The target is 3-dehydroquinate dehydratase from Methanosarcina barkeri.

Target sequence: MIHIGQLDLEKKAAVVAVILEKSLEISRKAAKMGADLLEIRLDLLGIRDLETAAETIRKVKSETGLPVILTNRSITEGGKWEGKEADRIELLTNLISLKDGPDAVDIELSAGREARDQVIKAAKAHGKTVIVSSHDFSRTPAFQEMKTILEEAFLAGADIAKLAVMPQSRRDVLNLLRVALDAREAGNAVCTIAMGRLGKHTRVIAPFYGSVLTYAAVNSEVSAAPGQFQVDEVKKILELLE

Starting minibinder sequence: MSRLTKQQQEYIYEDYGDEFEEAFEKFLEKVKKEEGLDDLSDEEYDEYFDEFLEKYYDAVIAV

Predicted complex (target, then binder):
């Protein structure tokens, strides 16, 4: 049984609201819009110290009642962490170990093996969910290469293997959806995202092909950004599609 | 000053360029209305441009 906090992911994909600014205000809005989970992006919030991060997560959880995914995205995978890699990993490790801390942690497959294993070991020791993620912001790897990436994530210790790619064709999108379906039929939990305008519909379609998470926006200032839906839009569309 | 790397900025310009420009124009109209401004200095424009580019990038990579 795959879960994040108390949320069971086996029967219905969860809508994750990405929190990248004004953490408490936006988290409240996300909950009101129907988000199932919150992702706290430390790198986008500019939070670098344990005390501030822990307090932020505690407040967000207590005020919304929603489980939290902790992410401190590395620059190599599209994030904004500007500090030393060792400090990035130590922050993740210490936060995921806290009782009132996050319910899941996202760690990149591309992180050094020792660093990745440190975070994964800490998460598992505290009964927390591990997302192992990979991002290709430029293109979509070949079908078999995508399957290998997901297999490597599970070998590294993922509970959920996350793959986000930039499609250059509709066939790239179909290949990603097929990868998700194959993983689901094999009993593996994945999150697959086709980015950009070509992939926008996968935010609501991928759950029907096995994706256990889908990420949505809360920020109205960037509602015109291609390839994304607002939380309430995703919830409404998923309800209509049943 | 923008905190985005050259490659991050190029990602926006190459894959989202027309949509970014349209969104930035709407953002500027809102800022001018809210601040009661008719014109922006070159320096003010650059500061708003950098701020918006960073937020836009954050939104499109929030995956």
């Amino acid at each position: 049984m795959i879960h994040i906090g108390q949320l069971d992911l086996e029967k219905k994909a969860a809508v994750v609201a990405v929190i990248l600014e004004k953490s408490l205000e936006i988290s409240r809005k996300a909950a009101k819009m129907g988000a199932d989970l919150l992702e706290i992006r430390l790198d986008l919030l500019g939070i670098r110290d344990l005390e501030t991060a822990a307090e932020t997560i505690r407040k967000v959880k207590s005020e919304t009642g929603l489980p939290v995914i902790l992410t401190n995205r590395s620059i190599t995978e599209g994030g904004k962490w500007e500090g030393k890699e060792a400090d990035r990993i130590e922050l993740l490790t210490n936060l995921i170990s806290l009782k009132d801390g996050p319910d899941a942690v996202d760690i990149e497959l591309s992180a050094g093996r020792e660093a990745r294993d440190q975070v994964i070991k800490a998460a598992k020791a505290h009964g927390k969910t591990v997302i192992v993620s990979s991002h290709d912001f430029s293109r979509t790897p070949a079908f078999q290469e995508m399957k290998t990436i997901l297999e490597e994530a599970f070998l590294a210790g993922a509970d959920i293997a996350k793959l986000a790619v930039m499609p250059q064709s509709r066939r790239d999108v179909l290949n990603l959806l097929r990868v998700a379906l194959d993983a689901r039929e094999a009993g593996n939990a994945v999150c697959t995202i086709a980015m950009g305008r070509l992939g926008k519909h996968t935010r609501v379609i991928a759950p029907f092909y096995g994706s256990v998470l889908t990420y949505a926006a809360v920020n109205s200032e960037v509602s015109a950004a291609p390839g994304q839906f607002q939380v309430d839009e995703v919830k409404k569309i998923l309800e209509l599609l049943e | 000053m923008s905190r985005l790397t050259k490659q991050q900025q190029e990602y926006i310009y190459e894959d989202y360029g027309d949509e970014f420009e349209e969104a930035f124009e709407k953002f500027l109209e809102k800022v001018k209305k809210e601040e009661g401004l008719d014109d922006l200095s070159d320096e003010e424009y650059d500061e708003y441009f950098d701020e918006f580019l960073e937020k836009y990038y954050d939104a499109v990579i929030a995956v």

All structures and outcomes here are computed predictions, not laboratory measurements.

## Mutant 1: Y16V

Y16V — predicted call: no difference from the starting design, our first reference. In binder helix 1, Y16 rests against target G196 and P226. The valine mutant cannot be placed reliably, so contacts do not explain the tie. The reference stays.

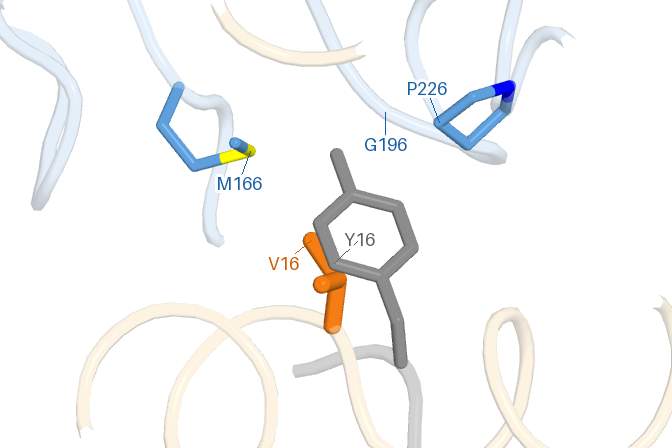
Y16V, with the old side chain in gray, the new one in orange, and target M166, G196 and P226 in blue. Throughout, dashed lines are the polar contacts of just the one model drawn; a bond that most other predictions lack is treated as absent in the text.

## Mutant 2: D58I

The D58I mutant's predicted affinity for the target is maintained. D58, in helix 2, touches target L44 and forms a salt bridge with target K80. Isoleucine cannot pair with a charge, and its pose is too uncertain to show whether anything compensates. D58 stays.

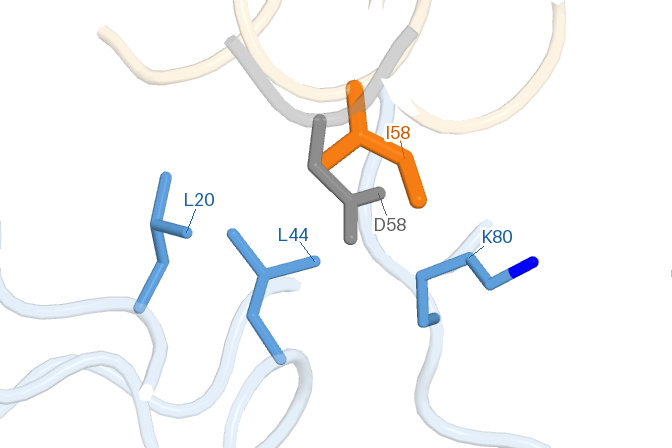
D58I beside target L20, L44 and K80.

## Mutant 3: D39E and I61V

D39E with I61V is likely an improvement. Loop position 39 has no consistent target contact with either side chain. In helix 2, I61 lies against target L44 and F137; the smaller valine keeps F137 and hydrogen-bonds through its backbone to target R41. Binder Y16 also gains target M166, and binder Y57 bonds to the backbone of target G78.

Position 61 is the more plausible contributor, but neither substitution is tested alone. Both enter the new reference.

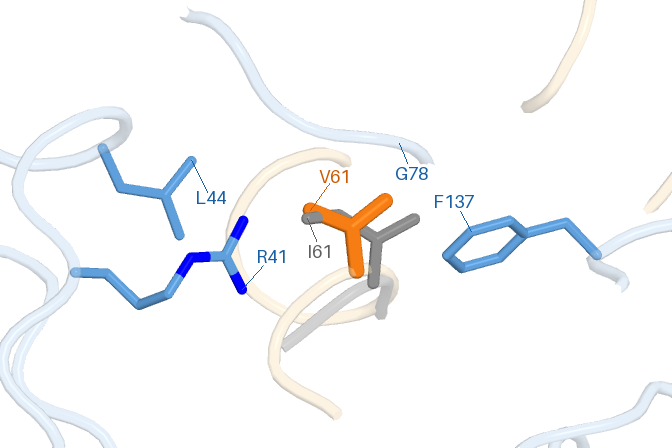
I61V among target R41, L44, G78 and F137.

## Mutant 4: E19Q

For E19Q, the predicted call is no difference. In helix 1, glutamine keeps the contact with target P226 but gives up the salt bridge to target R197. Binder E22 takes over that pairing, which may cover the loss. The reference keeps E19.

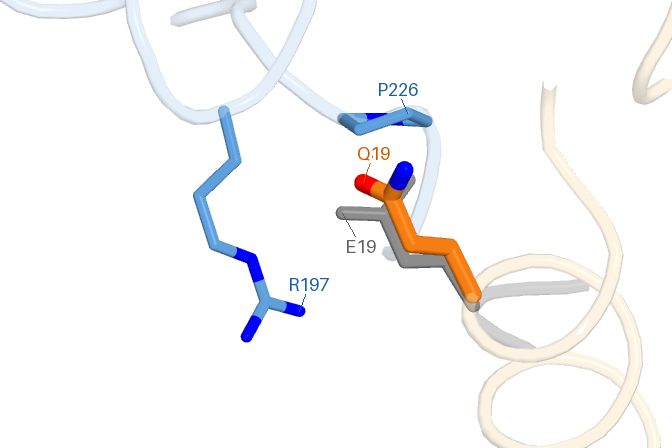
E19Q beside target R197 and P226.

## Mutant 5: K55R

The K55R mutant's modelled affinity holds steady. K55, in helix 2, only grazes target V222, whereas arginine settles against it and bridges to target E21 and E221. Lost packing at binder Y16 and A59 may offset these gains, and the substitution is not kept.

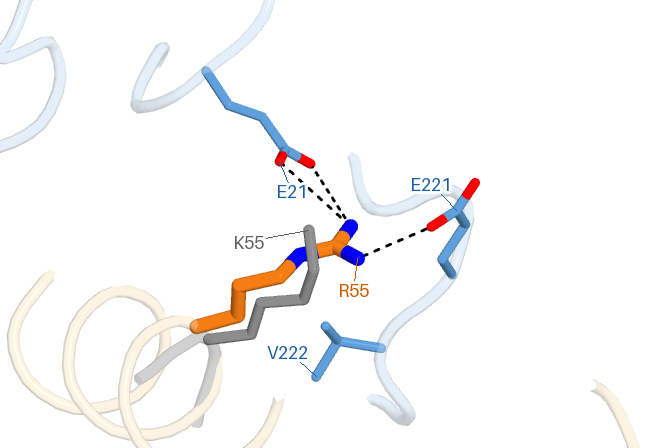
K55R with target E21, E221 and V222.

## Mutant 6: A62W

A62W is likely a large setback. A62, in the binder's C-terminal loop, sits against target V18. The mutant has no dependable pose, though a reasonable inference is that tryptophan is too bulky for a space that suits a methyl group. Alanine stays.

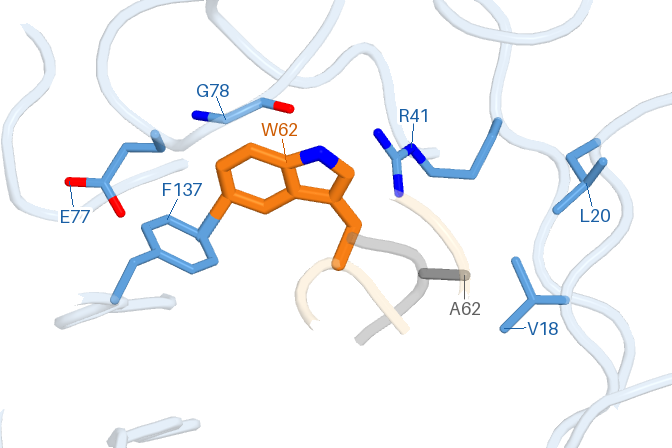
A62W with target V18, L20, R41 and F137.

## Mutant 7: V60N

V60N — predicted call: worse. V60, in helix 2, brushes target F137, A225 and Q228. Asparagine touches A225 and hydrogen-bonds to the backbone of target G227, but the binder shifts, and its Y11, Y16 and E19 lose packing. The new bond apparently does not repay that disturbance, so V60 stays.

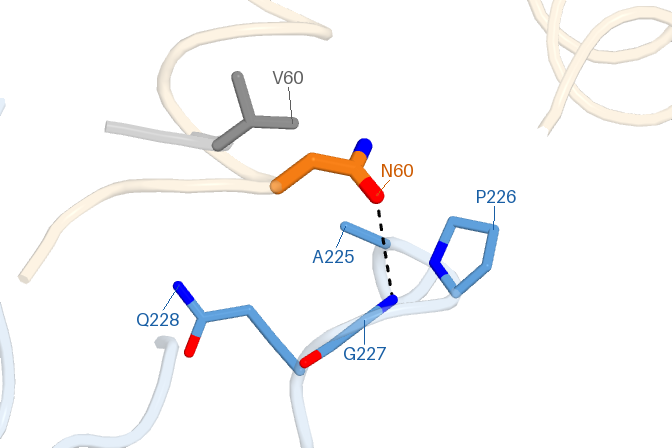
V60N along target A225, P226, G227 and Q228.

## Mutant 8: V63L

The V63L mutant's predicted affinity increases slightly. The binder's terminal valine lies among target F137, A164, I193 and M195, its backbone bonded to target K162. Leucine leans on M195 and makes backbone hydrogen bonds to target R73 and H135. The longer side chain may seat the terminus a little better in this hydrophobic pocket. This mutant becomes the reference.

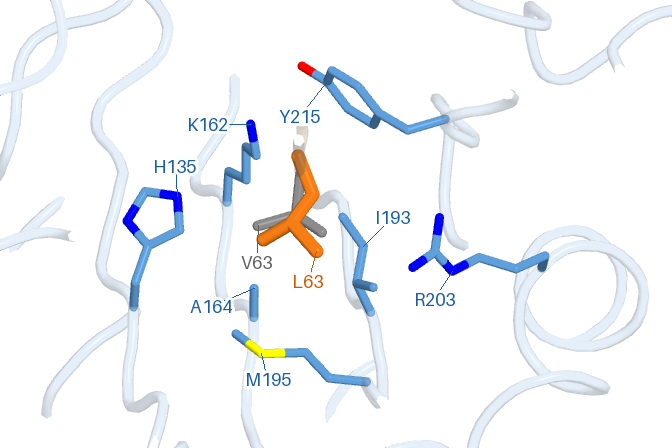
V63L among target H135, K162, A164, I193 and M195.

## Mutant 9: R3F and L63A

R3F with L63A is likely a major setback. R3, in the N-terminal loop, has no stable target contact in this reference, while L63 rests on target M195. Lost pocket filling is a possible cause, but the pose is unreliable and this mutant cannot separate the substitutions. Neither is kept.

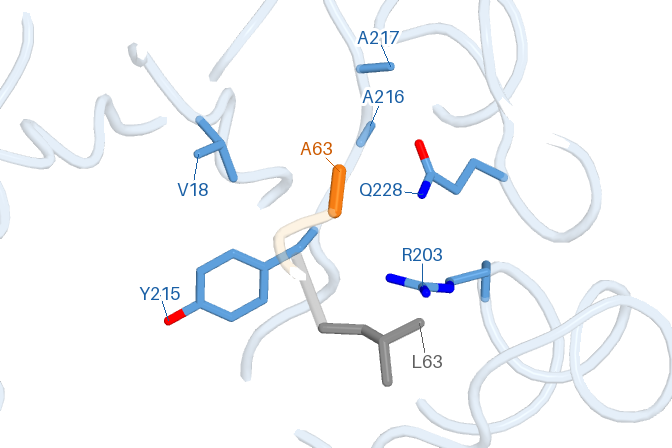
L63A, with the old binder laid onto the new pose, near target V18, R203, Y215 and Q228.

## Mutant 10: Y57W and D58V

For Y57W with D58V, the predicted call is far worse. In helix 2, Y57 hydrogen-bonds to the backbone of target G78, and D58 pairs with target K80. The substitutions remove both the hydroxyl and the charge. With no trustworthy pose, we cannot assign blame, and the reference stands.

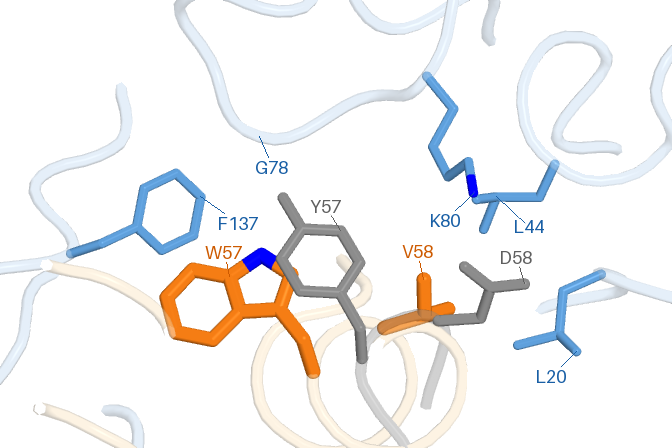
Y57W and D58V near target L44, G78, K80 and F137.

## Mutant 11: A62L

The A62L mutant's computed affinity decreases sharply. Again the small residue beside target V18 is enlarged, and again no clear pose emerges. Since leucine and tryptophan both fare badly, size seems a likelier problem than aromaticity. A62 stays.

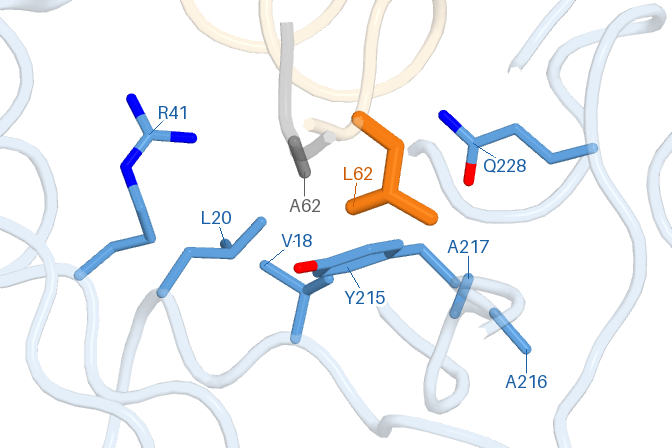
A62L with target V18, L20, Y215 and A216.

## Mutant 12: D58F

D58F is likely an improvement. Phenylalanine gives up the salt bridge and lies against both target L44 and K80. Lysine has a long hydrocarbon stem, which can support a ring. Isoleucine brought no gain in the starting design, so shape or reach may matter beyond hydrophobicity.

The binder also shifts. Its R3, Q7 and Y11 gain hydrogen bonds to target K80, S138 and G196, respectively, while Y11 and Y16 lose some packing. This mutant is the new reference.

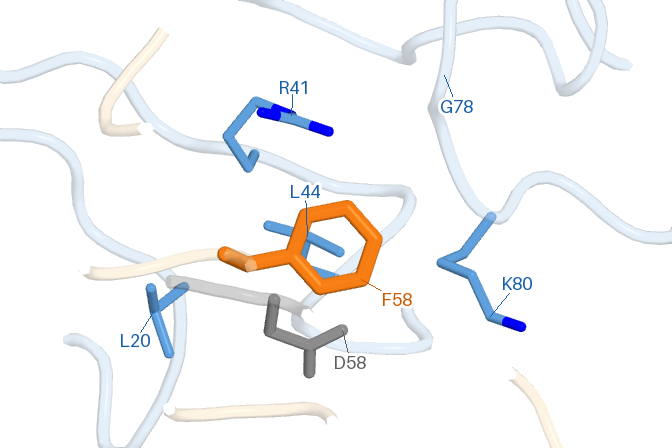
D58F with target L20, R41, L44 and K80.

## Mutant 13: A62L and L63A

A62L with L63A — predicted call: far worse. L62 adds contacts with target V18 and A217. However, L63 lies among target F137, A164 and I193 in the current reference, and alanine trades these for M195. The hydrogen bonds just gained by binder R3, Q7 and Y11 also disappear. Bulk at 62 apparently cannot replace bulk at 63, and neither substitution is kept.

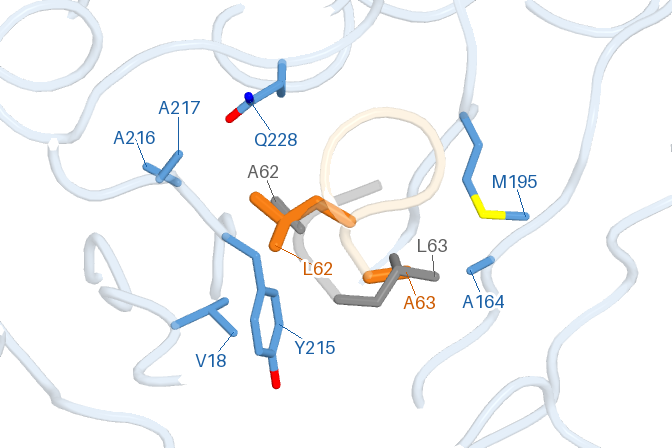
A62L and L63A with target V18, A164, M195 and A217.

## Mutant 14: Y56F

The Y56F mutant's expected affinity is maintained. Either ring, projecting from helix 2, covers target A224, A225 and P226, suggesting that the hydroxyl adds little. The reference keeps Y56.

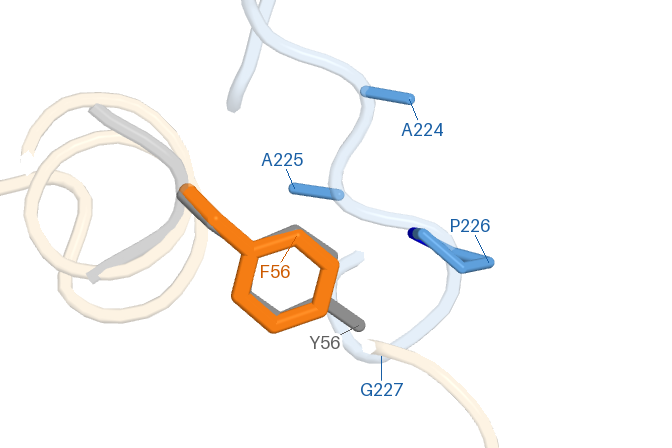
Y56F against target A224, A225, P226 and G227.

## Mutant 15: Y56F and L63A

Y56F with L63A is likely a severe setback. The binder moves, and packing shrinks to target A225 at position 56 and target I193 at position 63. Because Y56F alone is neutral, suspicion falls on L63A. The reference is unchanged.

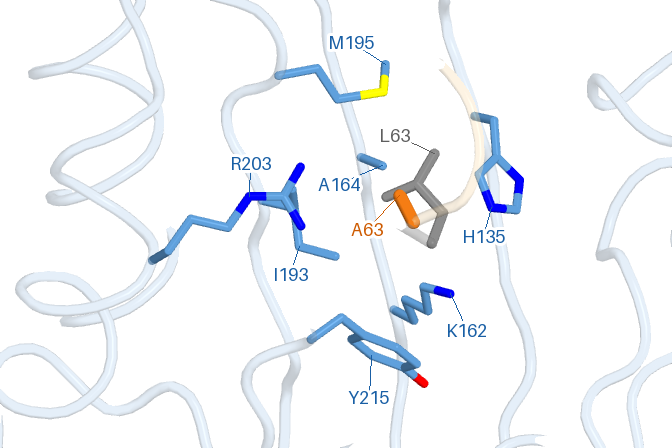
L63A among target K162, A164, I193 and M195.

## Mutant 16: L63A

For L63A alone, the predicted call is far worse. Alanine makes backbone hydrogen bonds to target R73, H135 and K162 and touches I193 and M195, but it loses target F137 and A164. This isolates the substitution and suggests that extra backbone bonds cannot make up for an underfilled pocket. L63 stays.

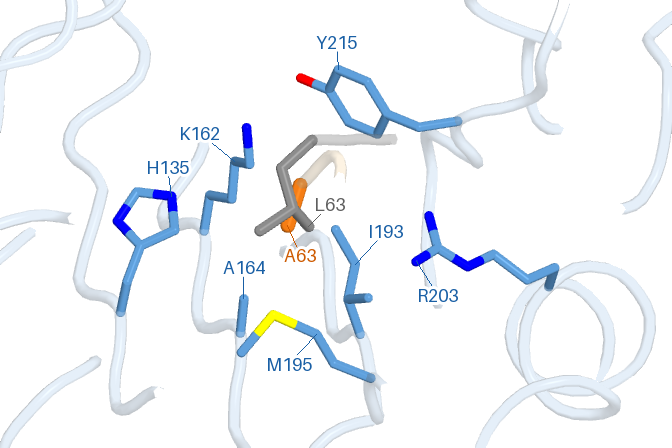
L63A with target H135, K162, A164 and I193.

## Mutant 17: R3F and Y56F

With R3F and Y56F together, predicted affinity falls steeply. F3 rests against target K80, replacing the backbone hydrogen bond made by R3. The pose shifts, binder F56 keeps only target A225, and binder Y11 leaves target G196. Since Y56F alone is tolerated, R3F or the combination is the probable cause. Neither is kept.

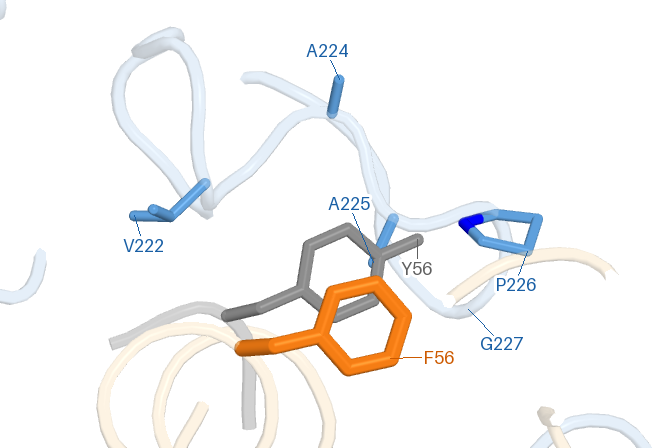
Y56F near target V222, A224, A225 and P226.

## Mutant 18: F27N and V61D

F27N with V61D is likely a setback. In helix 1, position 27 trades target V222 for E221. D61 forms a salt bridge with target R203, where valine made a backbone hydrogen bond, and also reaches target M195 and G196. Binder R3, Q7 and Y11 lose their hydrogen bonds. Replacing two hydrophobic side chains may cost more than the new polar contacts return, though their shares are unknown. The reference stands.

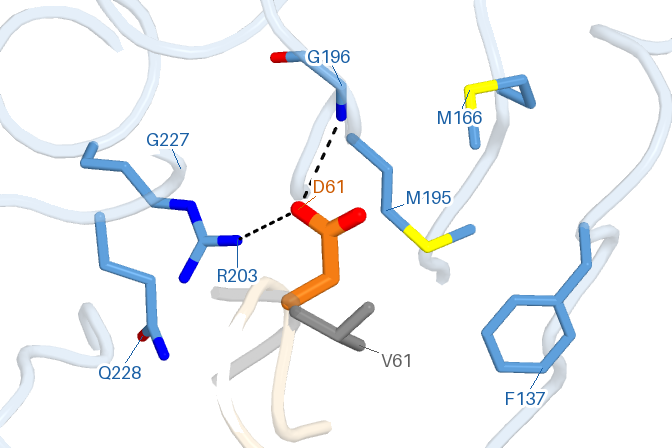
V61D with target M195, G196 and R203.

## The final design and what the target wants

The best design is mutant 12, carrying D39E, D58F, I61V and V63L. It is predicted to be far better than the start, with moderate confidence in its modelled interface.

Final sequence: MSRLTKQQQEYIYEDYGDEFEEAFEKFLEKVKKEEGLDELSDEEYDEYFDEFLEKYYFAVVAL

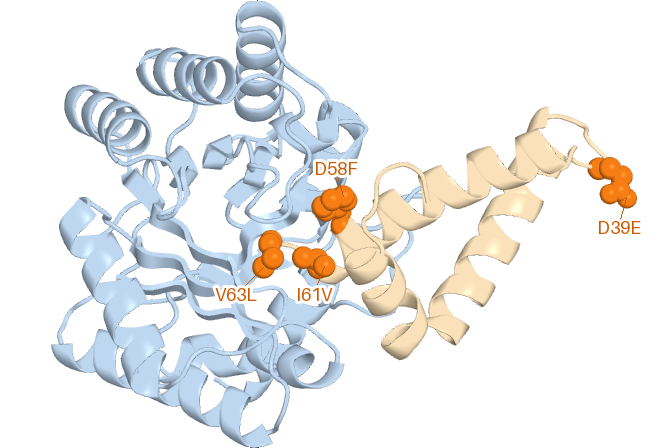
The final complex, with the target in pale blue, the binder in pale orange, and side chains that differ from the start as orange spheres.

The predictions are clearest at the binder's C-terminus. They favor a substantial hydrophobic side chain at 63, against target F137, A164 and I193: leucine is slightly ahead of valine, and alanine is far behind. At 62 they favor a small alanine over leucine or tryptophan.

In helix 2, they favor phenylalanine at 58, against target L44 and K80, and accept tyrosine or phenylalanine at 56, over target A224 to P226. Valine is preferred to asparagine at 60. Valine also appears suitable at 61, although that evidence comes only from paired substitutions.

Helix 1 supports the modelled interface through Y11, Y16 and E19 around target G196 and R197, and through F27 on target V222, though substitutions at 16 and 19 are tolerated. The predictions argue against enlarging 62, trimming 63 and, less certainly, placing phenylalanine at 3. Overall, they favor well-fitted nonpolar side chains over simply adding salt bridges or hydrogen bonds.